Changing a minibinder against a DUF3168 domain protein

An arginine on one of the target's helices sat in the middle of the binding site, its side chain hydrogen-bonded to the binder. Around it lay the rest of that helix, a histidine-serine-arginine loop and an exposed strand edge. The target was a DUF3168 domain-containing protein from Paenibacillaceae, and the binder was an 89-residue miniprotein. Every structure and every effect on binding described here was computed, not measured.

Target sequence: MNKVISLRIALRTLLGAVHSRVFYEIAPEDAEYPLGSFLLSNSYDDGTMENFVLEVDGWDSPEDGDTTALETLMDAFDKAIHKQVIRTNGMAFIIYRENRLPLDDPDKRLRGRRIIYQVRTFGGG

Starting binder sequence: MSKIKEAFVIKNKKDEVVAYLIIFEDGGANLVPITDLDEELAEFVLEYFGDKASVPEKEAEEVIEKLKKLGLSVEPTSVEEVKKKFGLN

The two are predicted to dock like this:
């Protein structure tokens, strides 16, 4: 099984234990808020080892602008994956939070949050 | 955060826990492995769930049937057990 696919399944599993509405990359148009999404990319390659950037996004549309539910969701996602070690296919992936930032949307009712993680790979054969 | 309504423990033939099936109160069902991803189980998760963490709750019986065909046992378990396992409140 491809290393990226295996890691994606593991991440979906960890995030999905926190919240039922979690999607890879793009949430369906009819998905209910709050929701989460995640994207795995190859941002840093030092010529011998592939390391990934993981973006975990949360979105909510609170009627009164109260982001408490979204912040709680983002904290729960972070607890599930920050400093997590994932072992699959004889490899280990270690995940560390790099930063957190808000996301903007033209629809001012939407509130977005992103946490960016570095994913380092070890082992494998 | 979704609240857990119901849960099932998934065990292999050695009676070892390998996964939980979590039914959320908002109507989602998610299969959550807790060991290294078995190739057969990982392929099932990929094919059945695709890009989503959960499927509609009404599909939970089909998920259970397919898990049993893979040789796994599926038994009800407490929501409290699942919360402790995953550090949830």
């Amino acid at each position: 099984m491809n290393k990226v696919i295996s890691l994606r399944i593991a991440l979906r599993t960890l995030l999905g234990a926190v919240h039922s509405r979690v999607f890879y990359e793009i949430a369906p148009e009819d998905a209910e808020y709050p929701l989460g999404s995640f994207l795995l990319s190859n941002s840093y390659d030092d010529g011998t080892m592939e390391n990934f950037v993981l973006e975990v996004d949360g979105w909510d549309s609170p009627e009164d602008g109260d982001t408490t539910a979204l912040e709680t969701l983002m904290d729960a996602f972070d607890k599930a994956i920050h400093k997590q070690v994932i072992r699959t296919n004889g490899m280990a992936f270690i995940i560390y939070r790099e930063n957190r930032l808000p996301l903007d949307d033209p629809d001012k009712r939407l509130r977005g949050r992103r946490i960016i993680y570095q994913v380092r790979t070890f082992g494998g054969g | 955060m979704s609240k857990i309504k119901e849960a099932f423990v998934i065990k292999n033939k050695k009676d070892e826990v390998v996964a939980y099936l979590i039914i959320f109160e908002d109507g989602g069902a998610n299969l959550v492995p807790i060991t290294d991803l078995d190739e057969e189980l990982a392929e099932f998760v990929l094919e059945y769930f695709g890009d989503k963490a959960s499927v509609p709750e009404k599909e939970a019986e089909e998920v259970i049937e397919k898990l049993k065909k893979l040789g796994l046992s599926v038994e009800p378990t407490s929501v409290e057990e699942v919360k402790k396992k995953f550090g949830l409140n």

The central arginine was target R12. Each design made one change to the parent sequence, meaning the best binder up to that point, and was compared with it.

The first design was F24V, in the binder's second strand, where the phenylalanine rested against target S20. Relative to the parent sequence, F24V made the predicted interaction far weaker. No reliable bound arrangement emerged. Valine suits a strand but is much shorter, so the ring may have been needed to reach the target's loop or to support the binder's own fold.

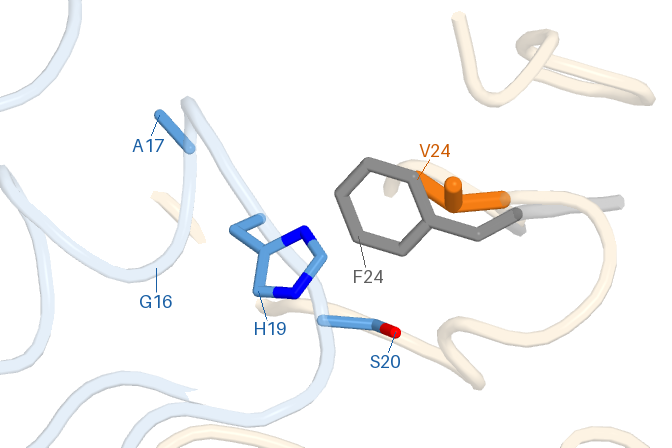
F24V laid onto the parent's pose near target G16, A17, H19 and S20, with the old side chain gray, the new one orange and target residues blue. Only one of the repeated predictions is pictured each time, with dashes for its possible hydrogen bonds; the discussion ignores those that don't recur across predictions.

D51N changed a binder loop aspartate that formed a salt bridge with target R8, lay against target Y24 and paired with its backbone. The change produced a large gain in predicted binding. The salt bridge disappeared, as did the touch of binder V32 on target A17, while the Y24 contacts stayed. The contacts did not explain the gain, though a neutral amide may cost less to bury beside a strand edge than a carboxylate. D51N was carried forward.

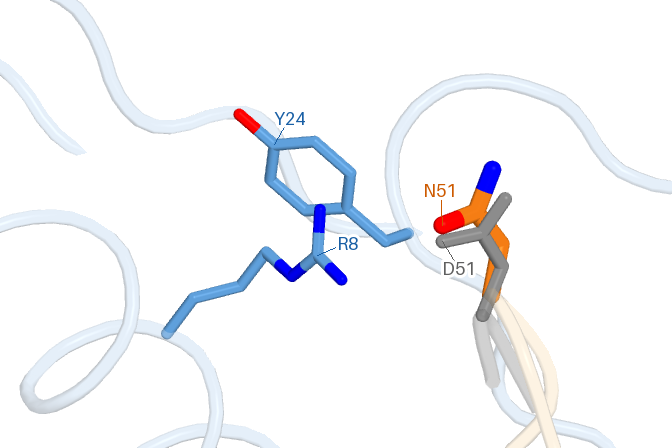
D51N with target R8 and Y24.

T35L altered a binder loop threonine with no consistent target contact. The variant's predicted affinity roughly matched the parent's. Leucine reached target A10 and T13, and binder E39 met target M1. Extra contact at this exposed edge apparently added little, and the change was not kept.

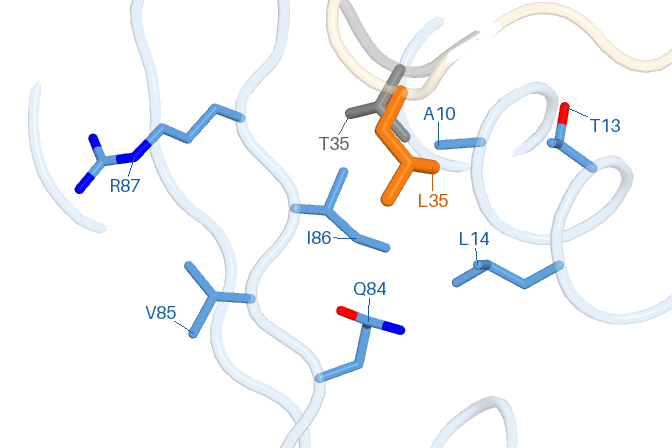
T35L with target A10, T13, L14 and the stretch from Q84 to R87.

Next door, D36G removed a side chain that only grazed target R87 and T88. According to the prediction, this variant bound worse than the parent. Glycine still brushed R87. So small a difference in contacts explained little, but glycine may have loosened the loop, and it removed a negative charge near an arginine. D36 stayed.

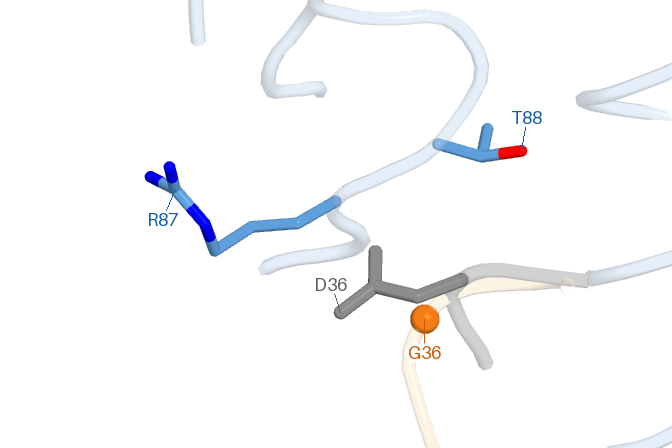
D36G with target R87 and T88.

G50L put a side chain on a binder loop glycine that made only glancing contact with target R8. The modelled complex held together less tightly than the parent's. Leucine lay against R8, and there were other new contacts, including a hydrogen bond from binder N51 to R8. However, the backbone of binder K52 lost its bond to target R12, and binder A42 left target M1. Glycine permits turns that leucine resists, so the loop was probably distorted. G50 was retained.

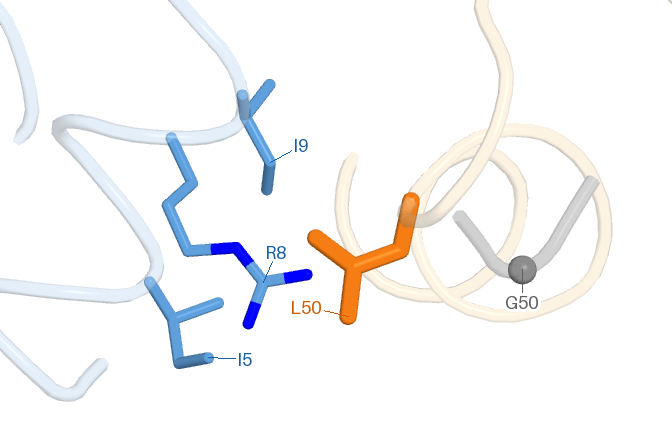
G50L with target I5, R8 and I9.

N51A shortened the binder asparagine that lay against target Y24 and paired with its backbone. Predicted binding after N51A was far worse than the parent's. The backbone pairing survived, but the packing on Y24 did not. Taken with the aspartate, this suggested that removing the charge was not enough: the position seemed to need a neutral side chain long enough to meet the tyrosine. N51 stayed.

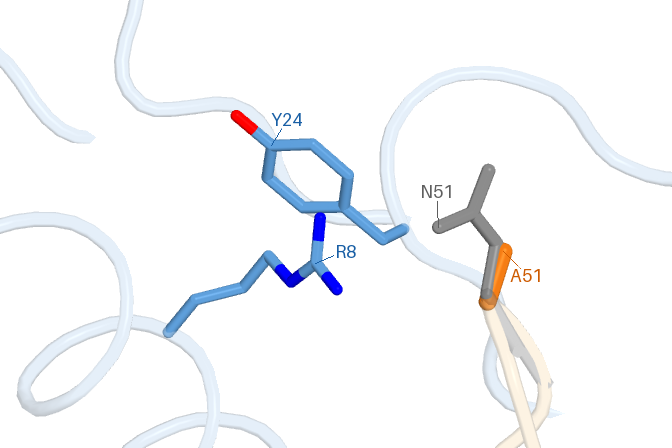
N51A with target R8 and Y24.

S54R replaced a binder loop serine that nestled against target S20 and hydrogen-bonded to its backbone. Relative to the parent, it made the computed interaction much weaker, and the binder could not be placed with confidence. A long, charged arginine probably could not fit where a small hydroxyl had met the target's main chain. The change was discarded.

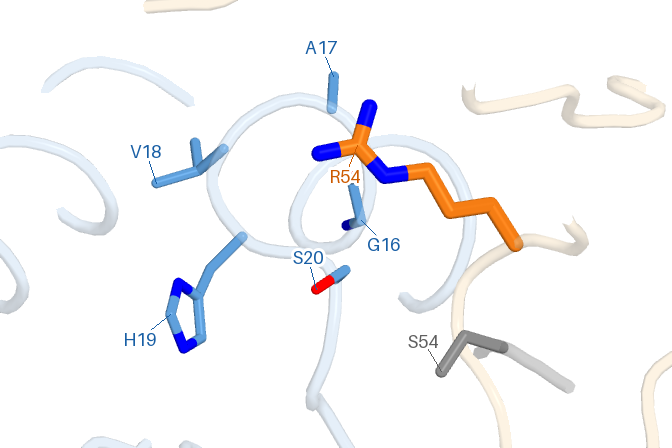
S54R with the target stretch from G16 to S20.

S2A changed a serine near the binder's N-terminus that touched target H19 and made a web of hydrogen bonds with H19 and S20. It produced a large loss in predicted binding, leaving no trustworthy model of the complex. Alanine differs from serine only in lacking the hydroxyl, so that group likely anchored this end of the binder to the target's loop. S2 was kept.

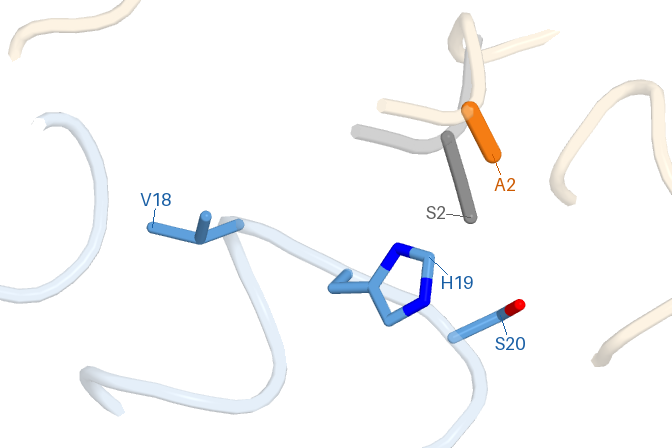
S2A with target V18, H19 and S20.

K52W replaced a binder loop lysine that lay on target F23 while its backbone bonded to target R12. The variant's predicted affinity fell below the parent's. Tryptophan kept both interactions and also reached target P28. The contacts gave no reason for the decline, although a rigid ring may have suited this spot less than a flexible, charged chain. K52 remained.

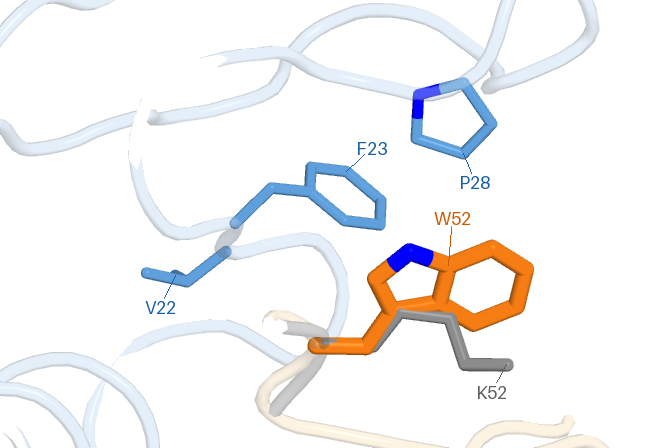
K52W with target V22, F23 and P28.

P33L lay in the binder's third strand, where the proline's backbone hydrogen-bonded to target T13. According to the prediction, the variant bound better than the parent. That bond persisted while the surroundings shifted. Binder V32 regained target A17, and binder T35 met target L14 and Q84. Meanwhile binder L31, L37 and A42 lost their contacts with target R12, I9 and M1, respectively. Freeing the strand from proline's ring may have let it settle better along the helix. P33L joined the parent sequence.

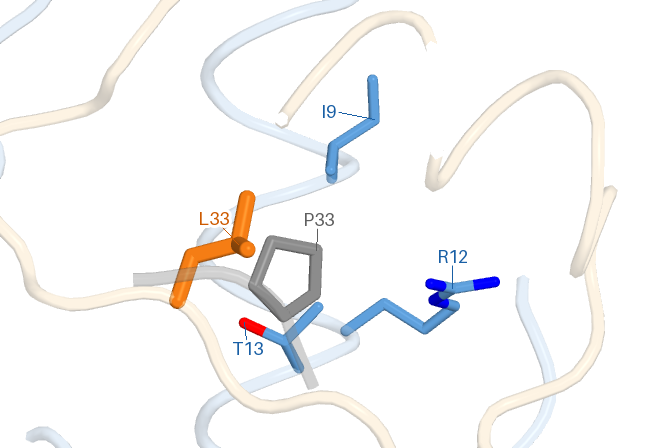
P33L with target I9, R12 and T13.

D26H changed a binder loop aspartate that hydrogen-bonded to target S20 and formed a salt bridge with target R21. The resulting complex was predicted to be less tight than the parent's. Histidine kept the bond to S20 but lost the salt bridge. Among other shifts, binder S2 paired with the backbone of target V18, and binder F24 drew away from target A17 and H19. Unlike the charge pair at binder position 51, this one appeared useful, and D26 stayed.

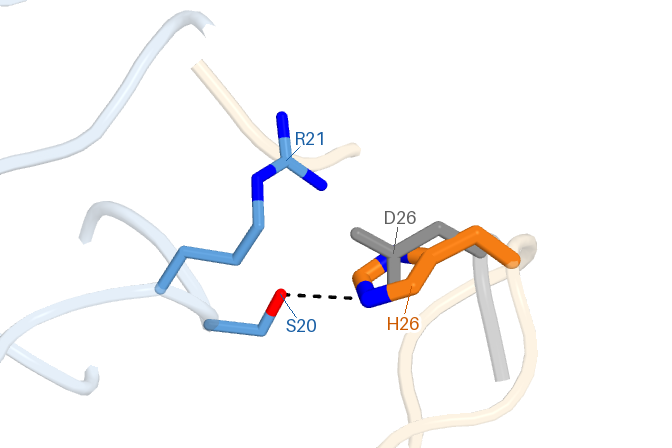
D26H with target S20 and R21.

L88Y enlarged a leucine near the binder's C-terminus that rested on target V18. Computed binding after L88Y was far worse than the parent's, with no dependable docking. The longer, polar-tipped ring probably crowded the end of the target's helix or the binder's own core. The change was dropped.

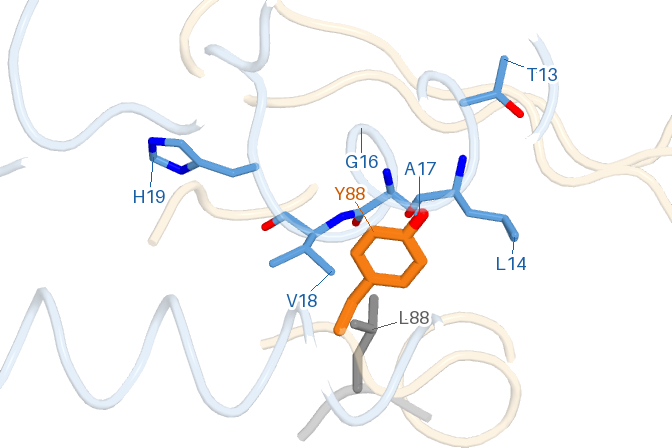
L88Y laid onto the parent's pose near target T13, L14 and G16 to H19.

N30D altered an asparagine in the binder's third strand that sat against target G16 and hydrogen-bonded to the backbone of T13 and G16. Relative to the parent, it made the predicted interaction far weaker, and no convincing complex formed. Asparagine can donate hydrogen bonds to backbone carbonyls, whereas aspartate faces them with a negative charge. That mismatch likely outweighed any attraction to nearby target R12. N30 was retained.

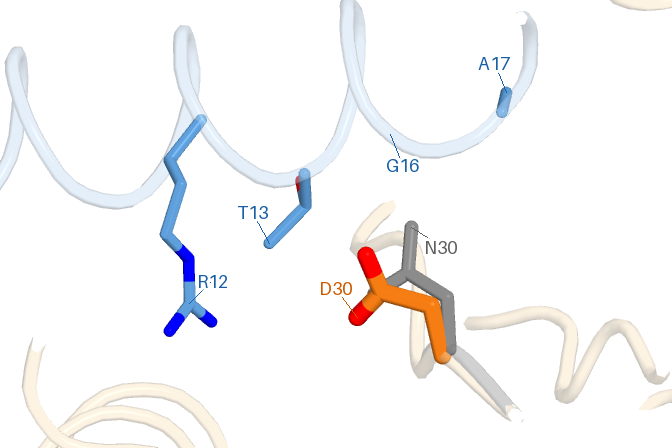
N30D laid onto the parent's pose near target R12, T13, G16 and A17.

V32L lengthened a valine in the same strand that lay across target T13 and A17. It produced a gain in predicted binding. Leucine covered the same residues. Binder N30 bonded to target R12, binder S2 paired with the backbone of target V18, and binder M1 reached target L73, while a few packing contacts around G16 to V18 lapsed. The extra carbon probably filled the space over these small helix residues more snugly. V32L was carried forward.

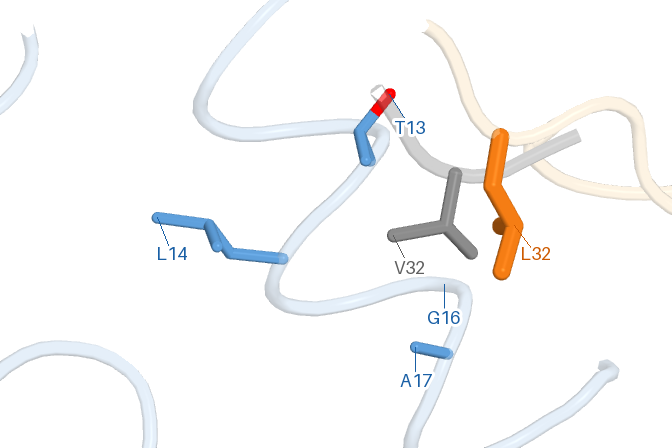
V32L with target T13, L14, G16 and A17.

A53S added a hydroxyl to a binder loop alanine that touched target V22, paired with its backbone and also bonded through the main chain to target R12. The variant's predicted affinity was about level with the parent's. Serine kept all of this and added hydrogen bonds to the backbone of target S20 and V22. These may only have repaid the cost of taking the hydroxyl out of water. The parent kept A53.

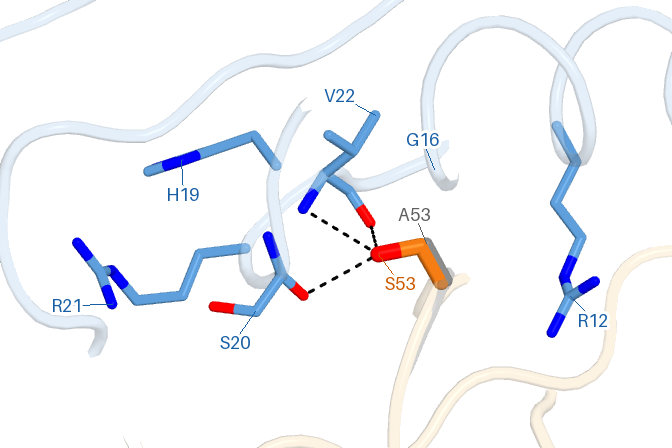
A53S with target R12, G16 and H19 to V22.

L32Y put an aromatic ring in place of the binder leucine covering target T13 and A17. According to the prediction, the variant bound far worse than the parent, and its position on the target was unresolved. The results for valine, leucine and tyrosine together suggested a narrow space, which leucine filled and tyrosine overfilled. L32 stayed.

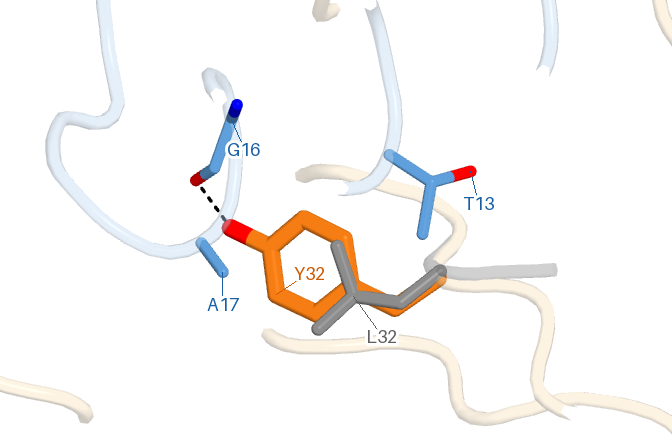
L32Y with target T13, G16 and A17.

I4L swapped a binder loop isoleucine, only just in reach of target A17, for its isomer. The modelled complex was about as tight as the parent's. Leucine made no lasting target contact, and binder M1 slipped off target L73. Both contacts were apparently peripheral, and the change was not adopted.

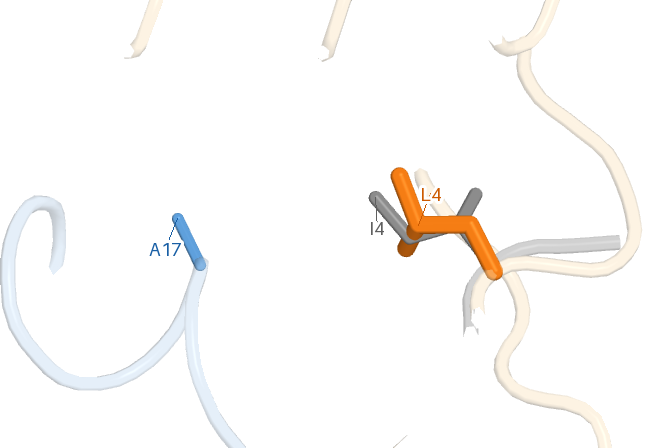
I4L with target A17.

A53L enlarged the binder alanine that touched target V22 and made backbone bonds with V22 and R12. Predicted binding after A53L was far worse than the parent's. Leucine kept those bonds and pressed against target R12, L15, G16, V22, F23 and F38. Yet binder N30 and K52 lost their hydrogen bonds to R12, and binder N51 lost one to the backbone of target I26. A position that tolerated serine seemingly had no room for leucine without disturbing the surrounding polar network. A53 was retained.

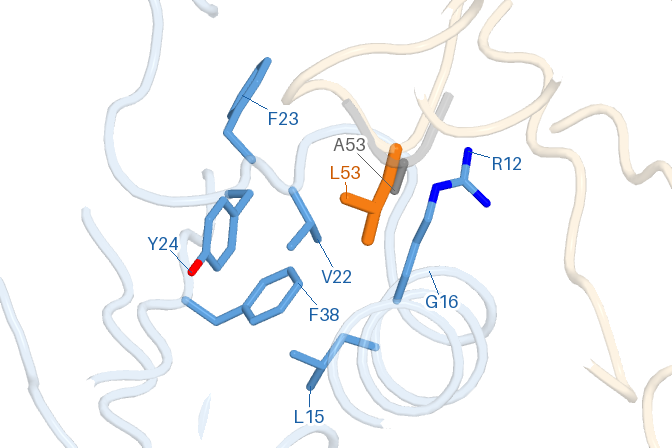
A53L with target R12, L15, G16, V22, F23, Y24 and F38.

The best design overall combined V32L, P33L and D51N. It was predicted to bind far better than the starting binder, and its interface was modelled with confidence.

Final binder sequence: MSKIKEAFVIKNKKDEVVAYLIIFEDGGANLLLITDLDEELAEFVLEYFGNKASVPEKEAEEVIEKLKKLGLSVEPTSVEEVKKKFGLN

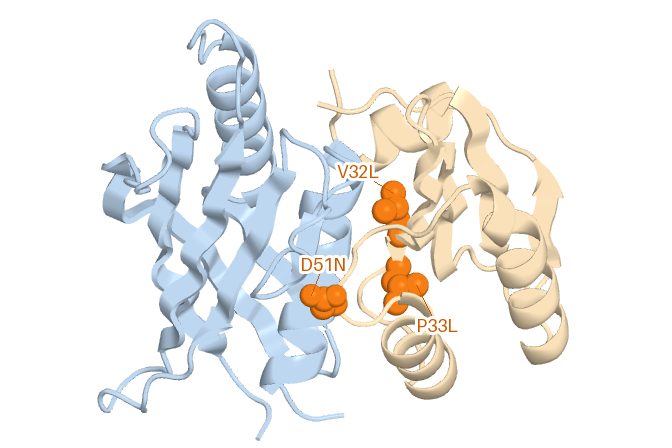
The whole final complex, with the target pale blue, the binder pale orange and the side chains that differ from the start as orange spheres.

The predictions favored a binder that surrounded target R12 with hydrogen bonds, from the side chain of N30 and the backbone of L31, K52 and A53. Along the target's strand edge at V22 to Y24, they favored backbone pairing, with glycine at binder position 50, a neutral asparagine at 51, lysine over tryptophan at 52 and a small residue at 53. At the target's H19 to R21 loop, they favored serines at binder positions 2 and 54, phenylalanine at 24 and aspartate at 26. Against the target's helix, they favored leucines at binder positions 32, 33 and 88 and an amide at 30, with aspartate preferred to glycine at nearby 36.

They disfavored tyrosine at binder positions 32 and 88, bulk at 50, 53 and 54, negative charge at 30 and 51, and shortening the side chains at 2, 24 and 51. Added contacts alone were a poor guide: where they came at the expense of the hydrogen bonds from the binder's loop to target R12, predicted binding fell.